An arginine projects from a helix of the HPr family phosphocarrier protein of Paraburkholderia, a long, charged side chain beside a patch of leucine, alanine and isoleucine. This surface is the target site for a series of nanobody variants. All structures and effects on binding described here are computed rather than measured, and may be mistaken.

Target sequence: MENHRGLDAQEAARFALAASAFSSDIVCVANGRTVNGKDVMSVMSLRARRDTPVRILATGPDECAAVRILSDVLRASGNRSTQDASSHIQ

Starting nanobody: EVQLVESGGGVVQPGGSLRLSCAASGFTGYILAMYWYRQAAGIERELIASISTKGIKFYVDSVKGRFTISRDNSENTMYLQMNSLRAEDTGLYYCAALIEYPDDTASDYWGQGTLVTVSS

Computed backbone of the complex, before any changes:
Amino acid sequence: MENHRGLDAQEAARFALAASAFSSDIVCVANGRTVNGKDVMSVMSLRARRDTPVRILATGPDECAAVRILSDVLRASGNRSTQDASSHIQ
Amino acid sequence: EVQLVESGGGVVQPGGSLRLSCAASGFTGYILAMYWYRQAAGIERELIASISTKGIKFYVDSVKGRFTISRDNSENTMYLQMNSLRAEDTGLYYCAALIEYPDDTASDYWGQGTLVTVSS
Repeated sequence: MENHRGLDAQEAARFALAASAFSSDIVCVANGRTVNGKDVMSVMSLRARRDTPVRILATGPDECAAVRILSDVLRASGNRSTQDASSHIQ
Repeated sequence: EVQLVESGGGVVQPGGSLRLSCAASGFTGYILAMYWYRQAAGIERELIASISTKGIKFYVDSVKGRFTISRDNSENTMYLQMNSLRAEDTGLYYCAALIEYPDDTASDYWGQGTLVTVSS
């Protein structure tokens, strides 16, 4: 089976570890699933492929930095689809 | 400029132990996470262990229980304790770091690698 890099185990771990550095709550949405972005297994369960749109939602004191940086992390992991990224600034 | 310097590689017999170090310097930003990658001959570089600035750790199944990652925040140094080494652990071990800057950007940086050879 020819697998795309997407958010496989290695890239999900990379994303979740980066997300864990932020104080904000991080939520990822893709393929009809909404998951905790700081949990490796949850991020893997999105089954996001290279071209799957992934939305990143951050809520908290560093939400803007989190959205920007985690979007870049996702792009570096080979997810090349356009991603909707948003934050909830209170 | 940012430098990641690995050390601690060497030649060891199966069942032996090694401790790798990665010292990070020359950055003005903030380290979000640090990673150990391994590259065996003819294979793509693979992530094997990682640690976030908040101490969250991840290991791939092939090293879980044998390798331990740790970090000394006061020295910006990451360690990988490798026990019960096997021939398939032979390879070039790279340190990497994700560093955040004040403009809310981040970049990955890579070390040069340290060679680990496990042979009888």

Numbering runs sequentially along each chain and follows no antibody scheme. Each round mutates the incumbent, the best nanobody so far, in its binding loops (CDR1, CDR2 and CDR3).

## Round 1

What follows from D to Y at position 108, in CDR3?

Prediction: The variant ranks far worse. D108 forms a salt bridge with the target's arginine, R14, and with tyrosine the nanobody has no reliable modelled pose. A neutral ring probably cannot replace the charge pairing.

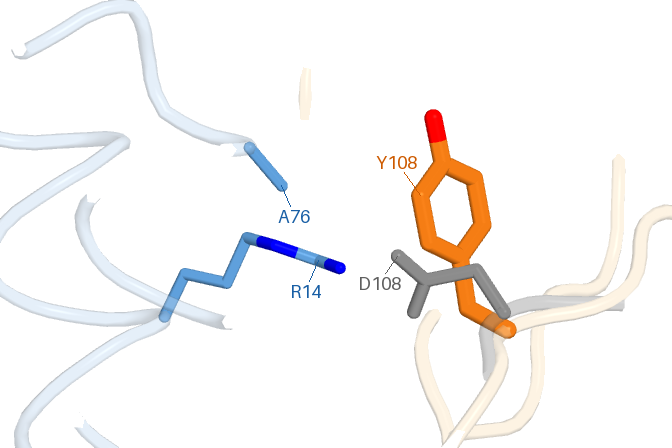
D to Y at position 108 is overlaid on the incumbent's pose near target R14 and A76, with the old side chain gray, the new one orange and target residues blue. Throughout, dashed lines are the polar contacts of just the one model drawn; the discussion ignores those that don't recur across predictions.

## Round 2

How do Y to D at position 35 and I to Y at position 56 fare together?

Prediction: They are predicted to impair binding severely. Y35 in CDR1 lies against target R14, and I56 in CDR2 against target L17 and S20. The variant cannot be placed with confidence, and either mutation could be responsible.

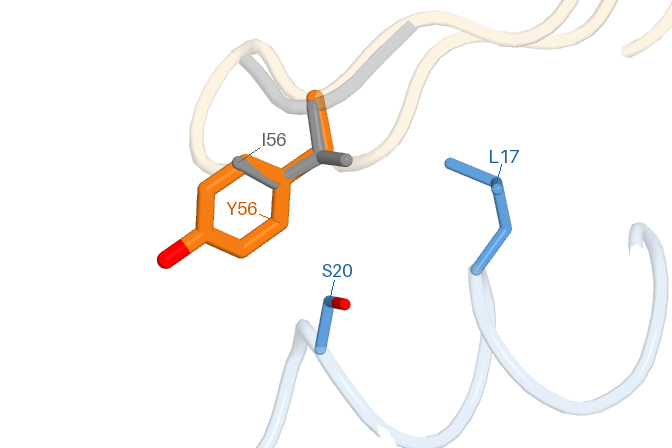
I to Y at position 56 is overlaid on the incumbent's pose beside target L17 and S20.

## Round 3

What about Y to L at position 35 alone?

Prediction: This ranks far worse, with no dependable pose. Leucine is hydrophobic but lacks tyrosine's flat ring and hydroxyl, which may be what suits the neighboring target R14.

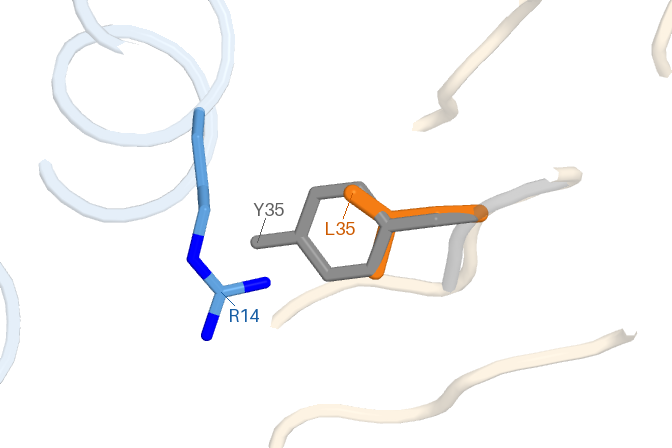
Y to L at position 35 is shown on the incumbent's pose with target R14.

## Round 4

Where does Y to R at position 35, with I to L at position 56, rank?

Prediction: Far worse than the incumbent, and its placement is uncertain. Arginine would put a positive charge beside target R14, while leucine would reshape the contact with target L17 and S20. Their effects cannot be separated.

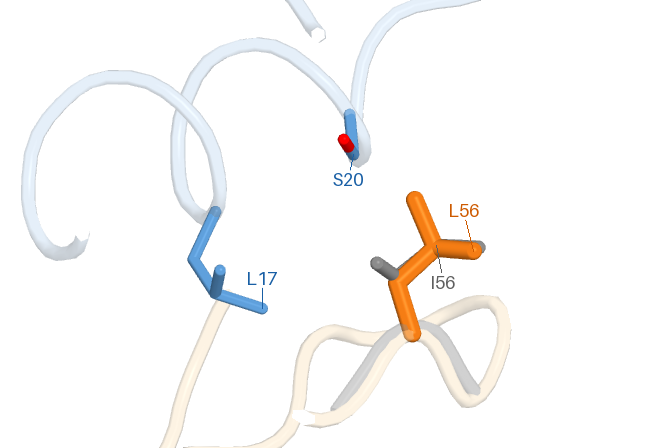
I to L at position 56 is superimposed on the incumbent's pose near target L17 and S20.

## Round 5

What comes of I to T at position 56 plus D to W at position 108?

Prediction: The pair is predicted to impair binding greatly, and no clear pose emerges. Threonine offers target L17 less hydrophobic surface, and tryptophan has no charge for target R14. As in round 1, losing the acid may be enough.

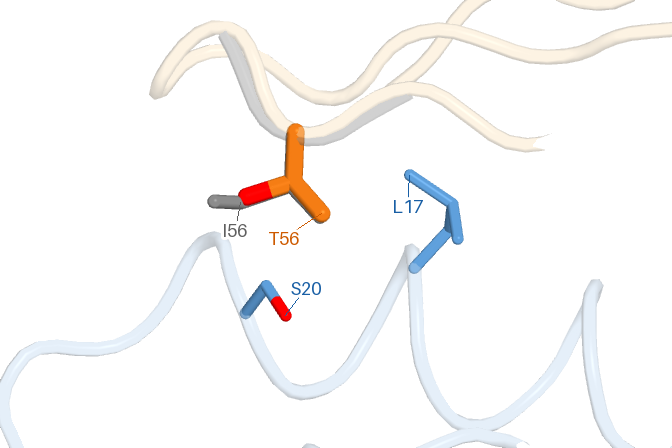
I to T at position 56 is laid onto the incumbent's pose beside target L17 and S20.

## Round 6

How does the design respond to L to R at position 98 and D to I at position 103, both in CDR3?

Prediction: It ranks far worse, without a trustworthy pose. L98 grazes target A18 and V73, and D103 has a backbone hydrogen bond with target R68. A charge in that nonpolar spot could be costly, as could disturbing the bond.

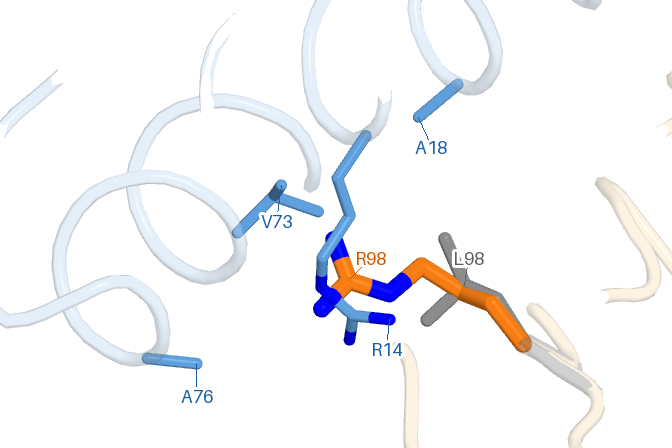
L to R at position 98 is overlaid on the incumbent's pose among target R14, A18, V73 and A76.

## Round 7

What does K to L at position 54, in CDR2, do?

Prediction: It is predicted to impair binding sharply. K54 rests on target A21, whereas the leucine variant cannot be reliably positioned. That modest contact does not explain so large a drop.

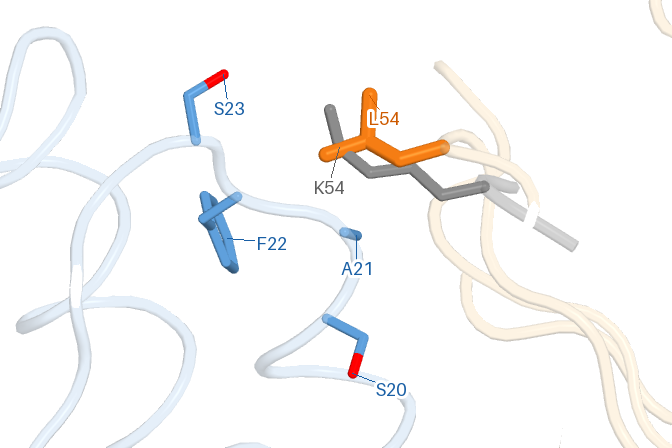
K to L at position 54 is shown with target S20, A21, F22 and S23.

## Round 8

How does S to N at position 52, in CDR2, compare?

Prediction: It ranks better and becomes the incumbent. S52 simply touches target L17, while N52 also hydrogen bonds to that residue's backbone and reaches target A21. The longer amide plausibly spans a gap that serine cannot. Elsewhere, binder T53 leaves target A21, binder L98 settles against target V73, and binder A106 gains a backbone hydrogen bond with target D72.

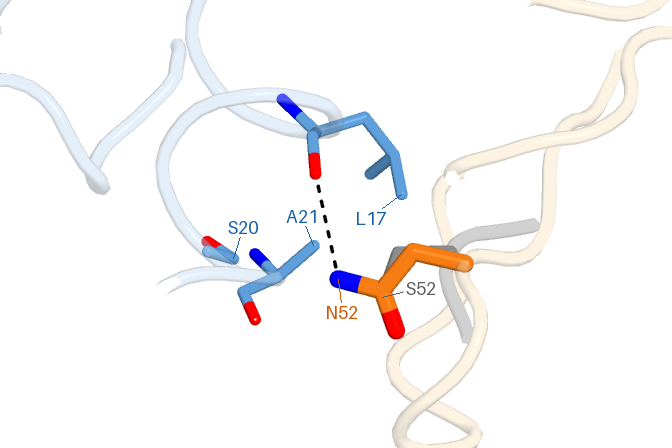
S to N at position 52 is shown with target L17, S20 and A21.

## Round 9

What is the effect of F to Y at position 58 with D to F at position 104?

Prediction: The pair is predicted to improve binding, and both mutations are kept. In CDR2, Y58 retains the contacts with target A13 and V40. In CDR3, F104 gives up a salt bridge to target R68 but still lies against it and target A65, adding target C64. Broader nonpolar contact may outweigh the lost charge, though neither mutation is tested alone.

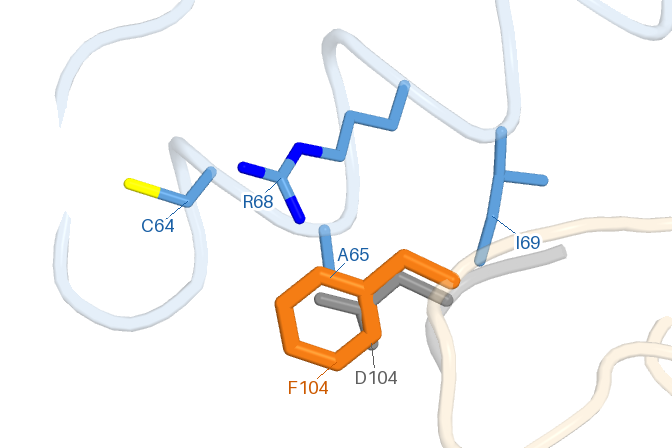
D to F at position 104 appears beside target C64, A65, R68 and I69.

## Round 10

How do I to L at position 51 and F to S at position 104 rank?

Prediction: Far worse. Either residue at position 51, in CDR2, only brushes target L17. S104 keeps target A65 and R68 but loses C64, so the missing ring is the likelier cause.

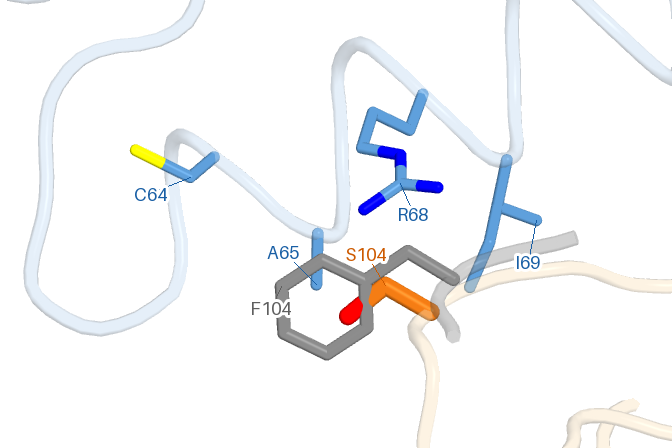
F to S at position 104 appears beside target C64, A65, R68 and I69.

## Round 11

What happens with T to N at position 105, in CDR3?

Prediction: The design ranks worse. T105 skims target I69 and D72, while N105 makes no lasting contact and binder L32 picks up target I69. These small shifts give no clear explanation.

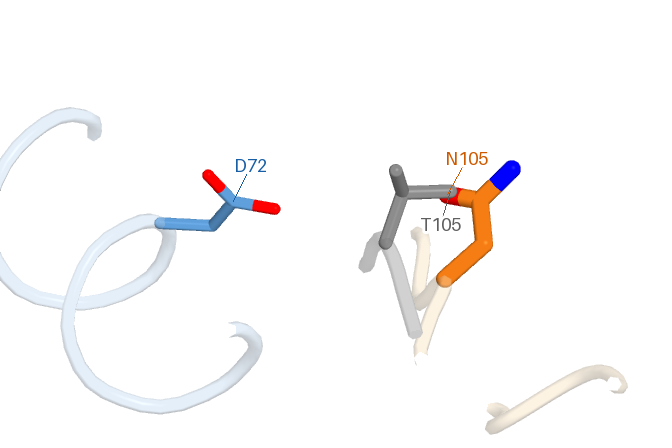
T to N at position 105 is shown near target D72.

## Round 12

What results from N to L at position 52 with T to W at position 105?

Prediction: Together they are predicted to impair binding heavily, leaving the pose unresolved. Leucine's side chain cannot hydrogen bond to the backbone of target L17, and tryptophan may crowd target I69 and D72. Either could matter.

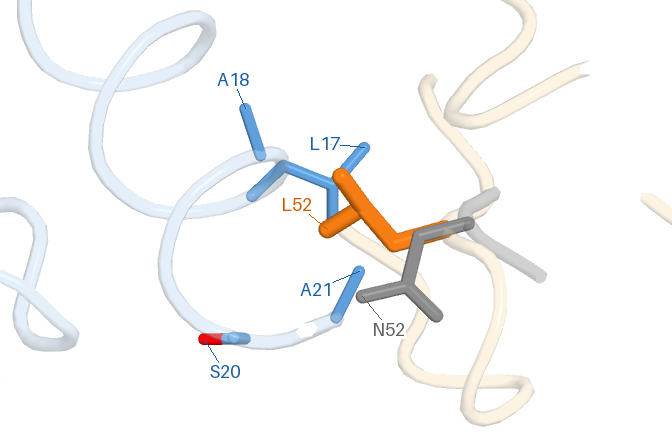
N to L at position 52 is overlaid on the incumbent's pose near target L17, A18, S20 and A21.

## Round 13

How does A to W at position 33, in CDR1, fare?

Prediction: It ranks far worse, with no convincing placement. A33 only just reaches target L17, and the space there is probably too small for tryptophan's double ring.

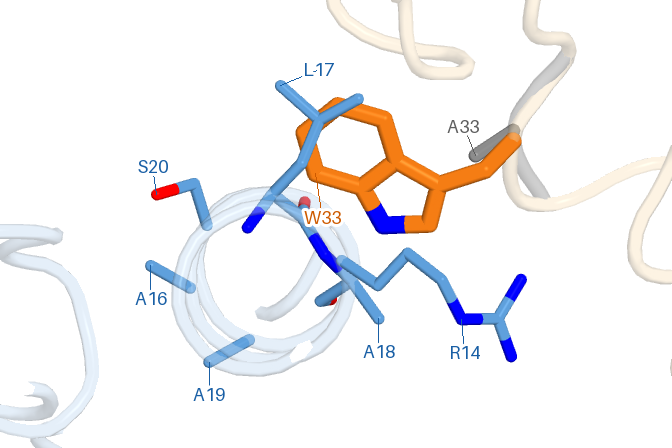
A to W at position 33 is laid onto the incumbent's pose by target R14, L17, A18 and their neighbors.

## Round 14

What do D to R at position 103 and A to H at position 106 do?

Prediction: They are predicted to impair binding substantially. D103's faint contact with target R68 disappears. H106 loses alanine's packing against target I69 and its backbone hydrogen bond with target D72. Binder F104 also leaves target C64, A65 and R68, suggesting a displaced CDR3 that new contacts in the other loops do not offset.

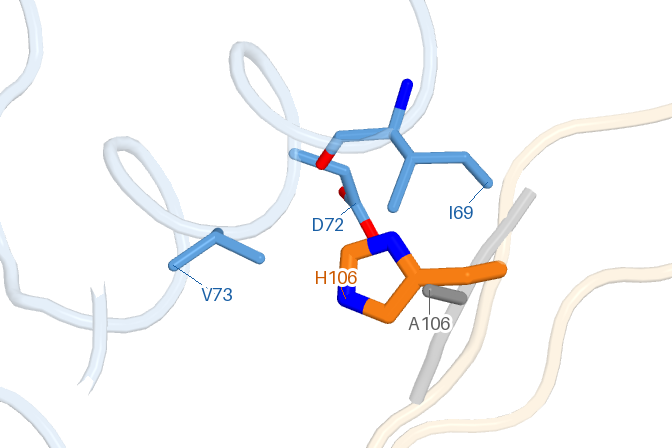
A to H at position 106 is shown with target I69, D72 and V73.

## Round 15

Where does A to V at position 33, with E to S at position 100, rank?

Prediction: Better, and both mutations carry forward. V33 turns a glancing touch on target L17 into packing against L17 and A18, apparently filling space without tryptophan's bulk. In CDR3, S100 stays against target I69 while removing a charge beside that nonpolar residue. Either or both may contribute.

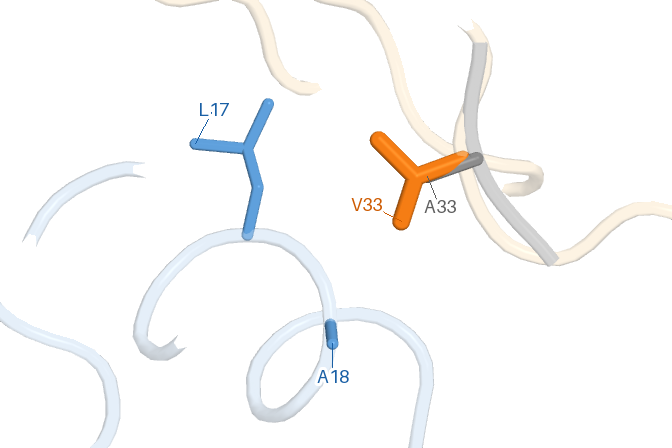
A to V at position 33 appears with target L17 and A18.

## Round 16

What follows from S to V at position 100?

Prediction: Valine is predicted to improve binding and joins the incumbent. Like glutamate and serine, it meets target I69, but its hydrocarbon side chain is probably a closer match. The gain comes even though binder Y58 loses contact with target V40.

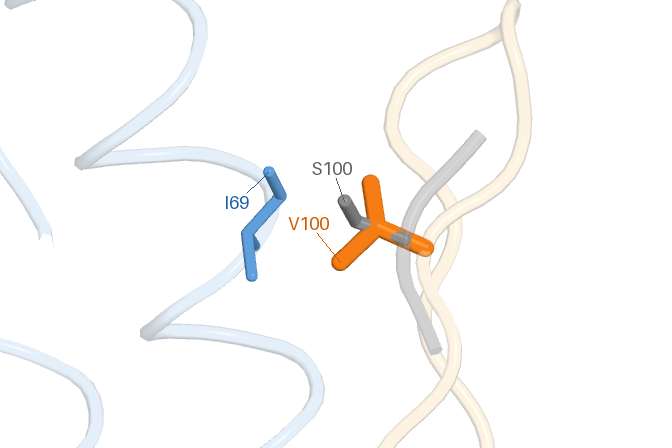
S to V at position 100 is shown against target I69.

## Round 17

How do I to T at position 56 and Y to F at position 58 compare with the incumbent?

Prediction: The variant ranks worse. T56 still meets target L17, and F58 keeps tyrosine's contacts, now target A13 and L17. Unchanged partners leave the drop unexplained, although polar threonine may suit the target's leucine less well.

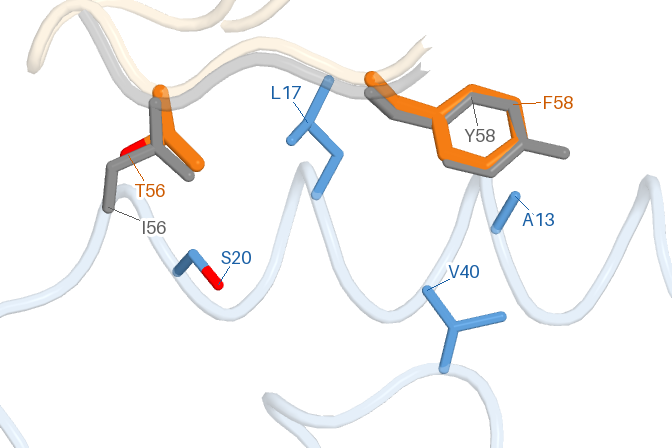
Y to F at position 58 and I to T at position 56 appear with target A13, L17, S20 and V40.

## Round 18

What about K to H at position 54?

Prediction: This ranks far worse. H54 keeps the contact with target A21 and adds a hydrogen bond to its backbone, but binder N52 loses its packing against target L17. The new bond may come at a neighbor's expense, though why lysine outranks both histidine and leucine is unclear.

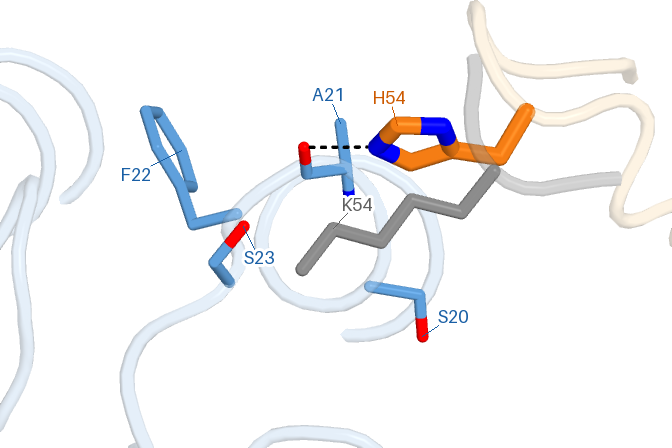
K to H at position 54 is shown with target S20, A21, F22 and S23.

## Round 19

What comes of N to I at position 52 with F to L at position 104?

Prediction: The pair is predicted to impair binding strongly. I52 touches target L17, S20 and A21 but lacks asparagine's hydrogen bond, and binder I56 loses target L17. L104 keeps the ring's current partners, target A65 and R68, and binder D103 regains a backbone hydrogen bond with the latter. The lost bond at position 52 is a plausible cause, but is not isolated.

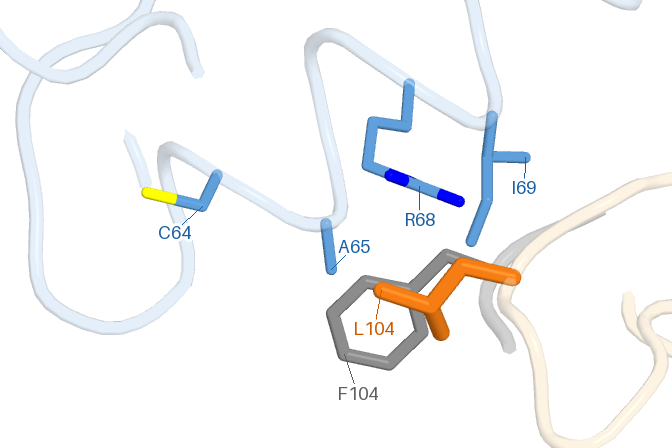
F to L at position 104 appears beside target C64, A65, R68 and I69.

## The best design

The incumbent from round 16 is best overall and ranks far better than the start, with a confidently predicted interface. Its changed residues are V33, N52, Y58, V100 and F104.

Final nanobody: EVQLVESGGGVVQPGGSLRLSCAASGFTGYILVMYWYRQAAGIERELIASINTKGIKYYVDSVKGRFTISRDNSENTMYLQMNSLRAEDTGLYYCAALIVYPDFTASDYWGQGTLVTVSS

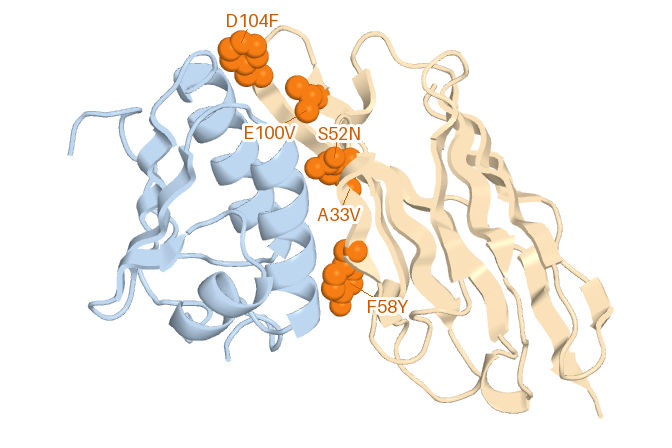
The final complex shows the target in pale blue and the binder in pale orange, with side chains that differ from the start as orange spheres.

## What this target wants

The predictions favor meeting target R14 with an acid at binder position 108 and tyrosine at 35. The framework, never varied here, adds polar contacts: binder Y37 with target R14, binder E44 with target R5, and a backbone hydrogen bond between binder L47 and target Q10.

Along target A13, L17, A18 and A21, the favored binder combines nonpolar packing from L32, V33, I56 and Y58 with an amide at 52 that reaches the target's backbone, and it retains K54. Across target A65 to V73, it offers hydrophobic L98 and V100, aromatic F104 and small A106. Of the changed residues, N52 and V100 have support from single mutations, while V33, Y58 and F104 are supported only in pairs.

The predictions disfavor an aromatic in place of binder D108, leucine at 35, great bulk at 33, leucine or histidine at 54, and asparagine at 105. Paired mutations also caution against a nonpolar residue at 52, a smaller one at 104, a positive charge at 98 and a larger side chain at 106.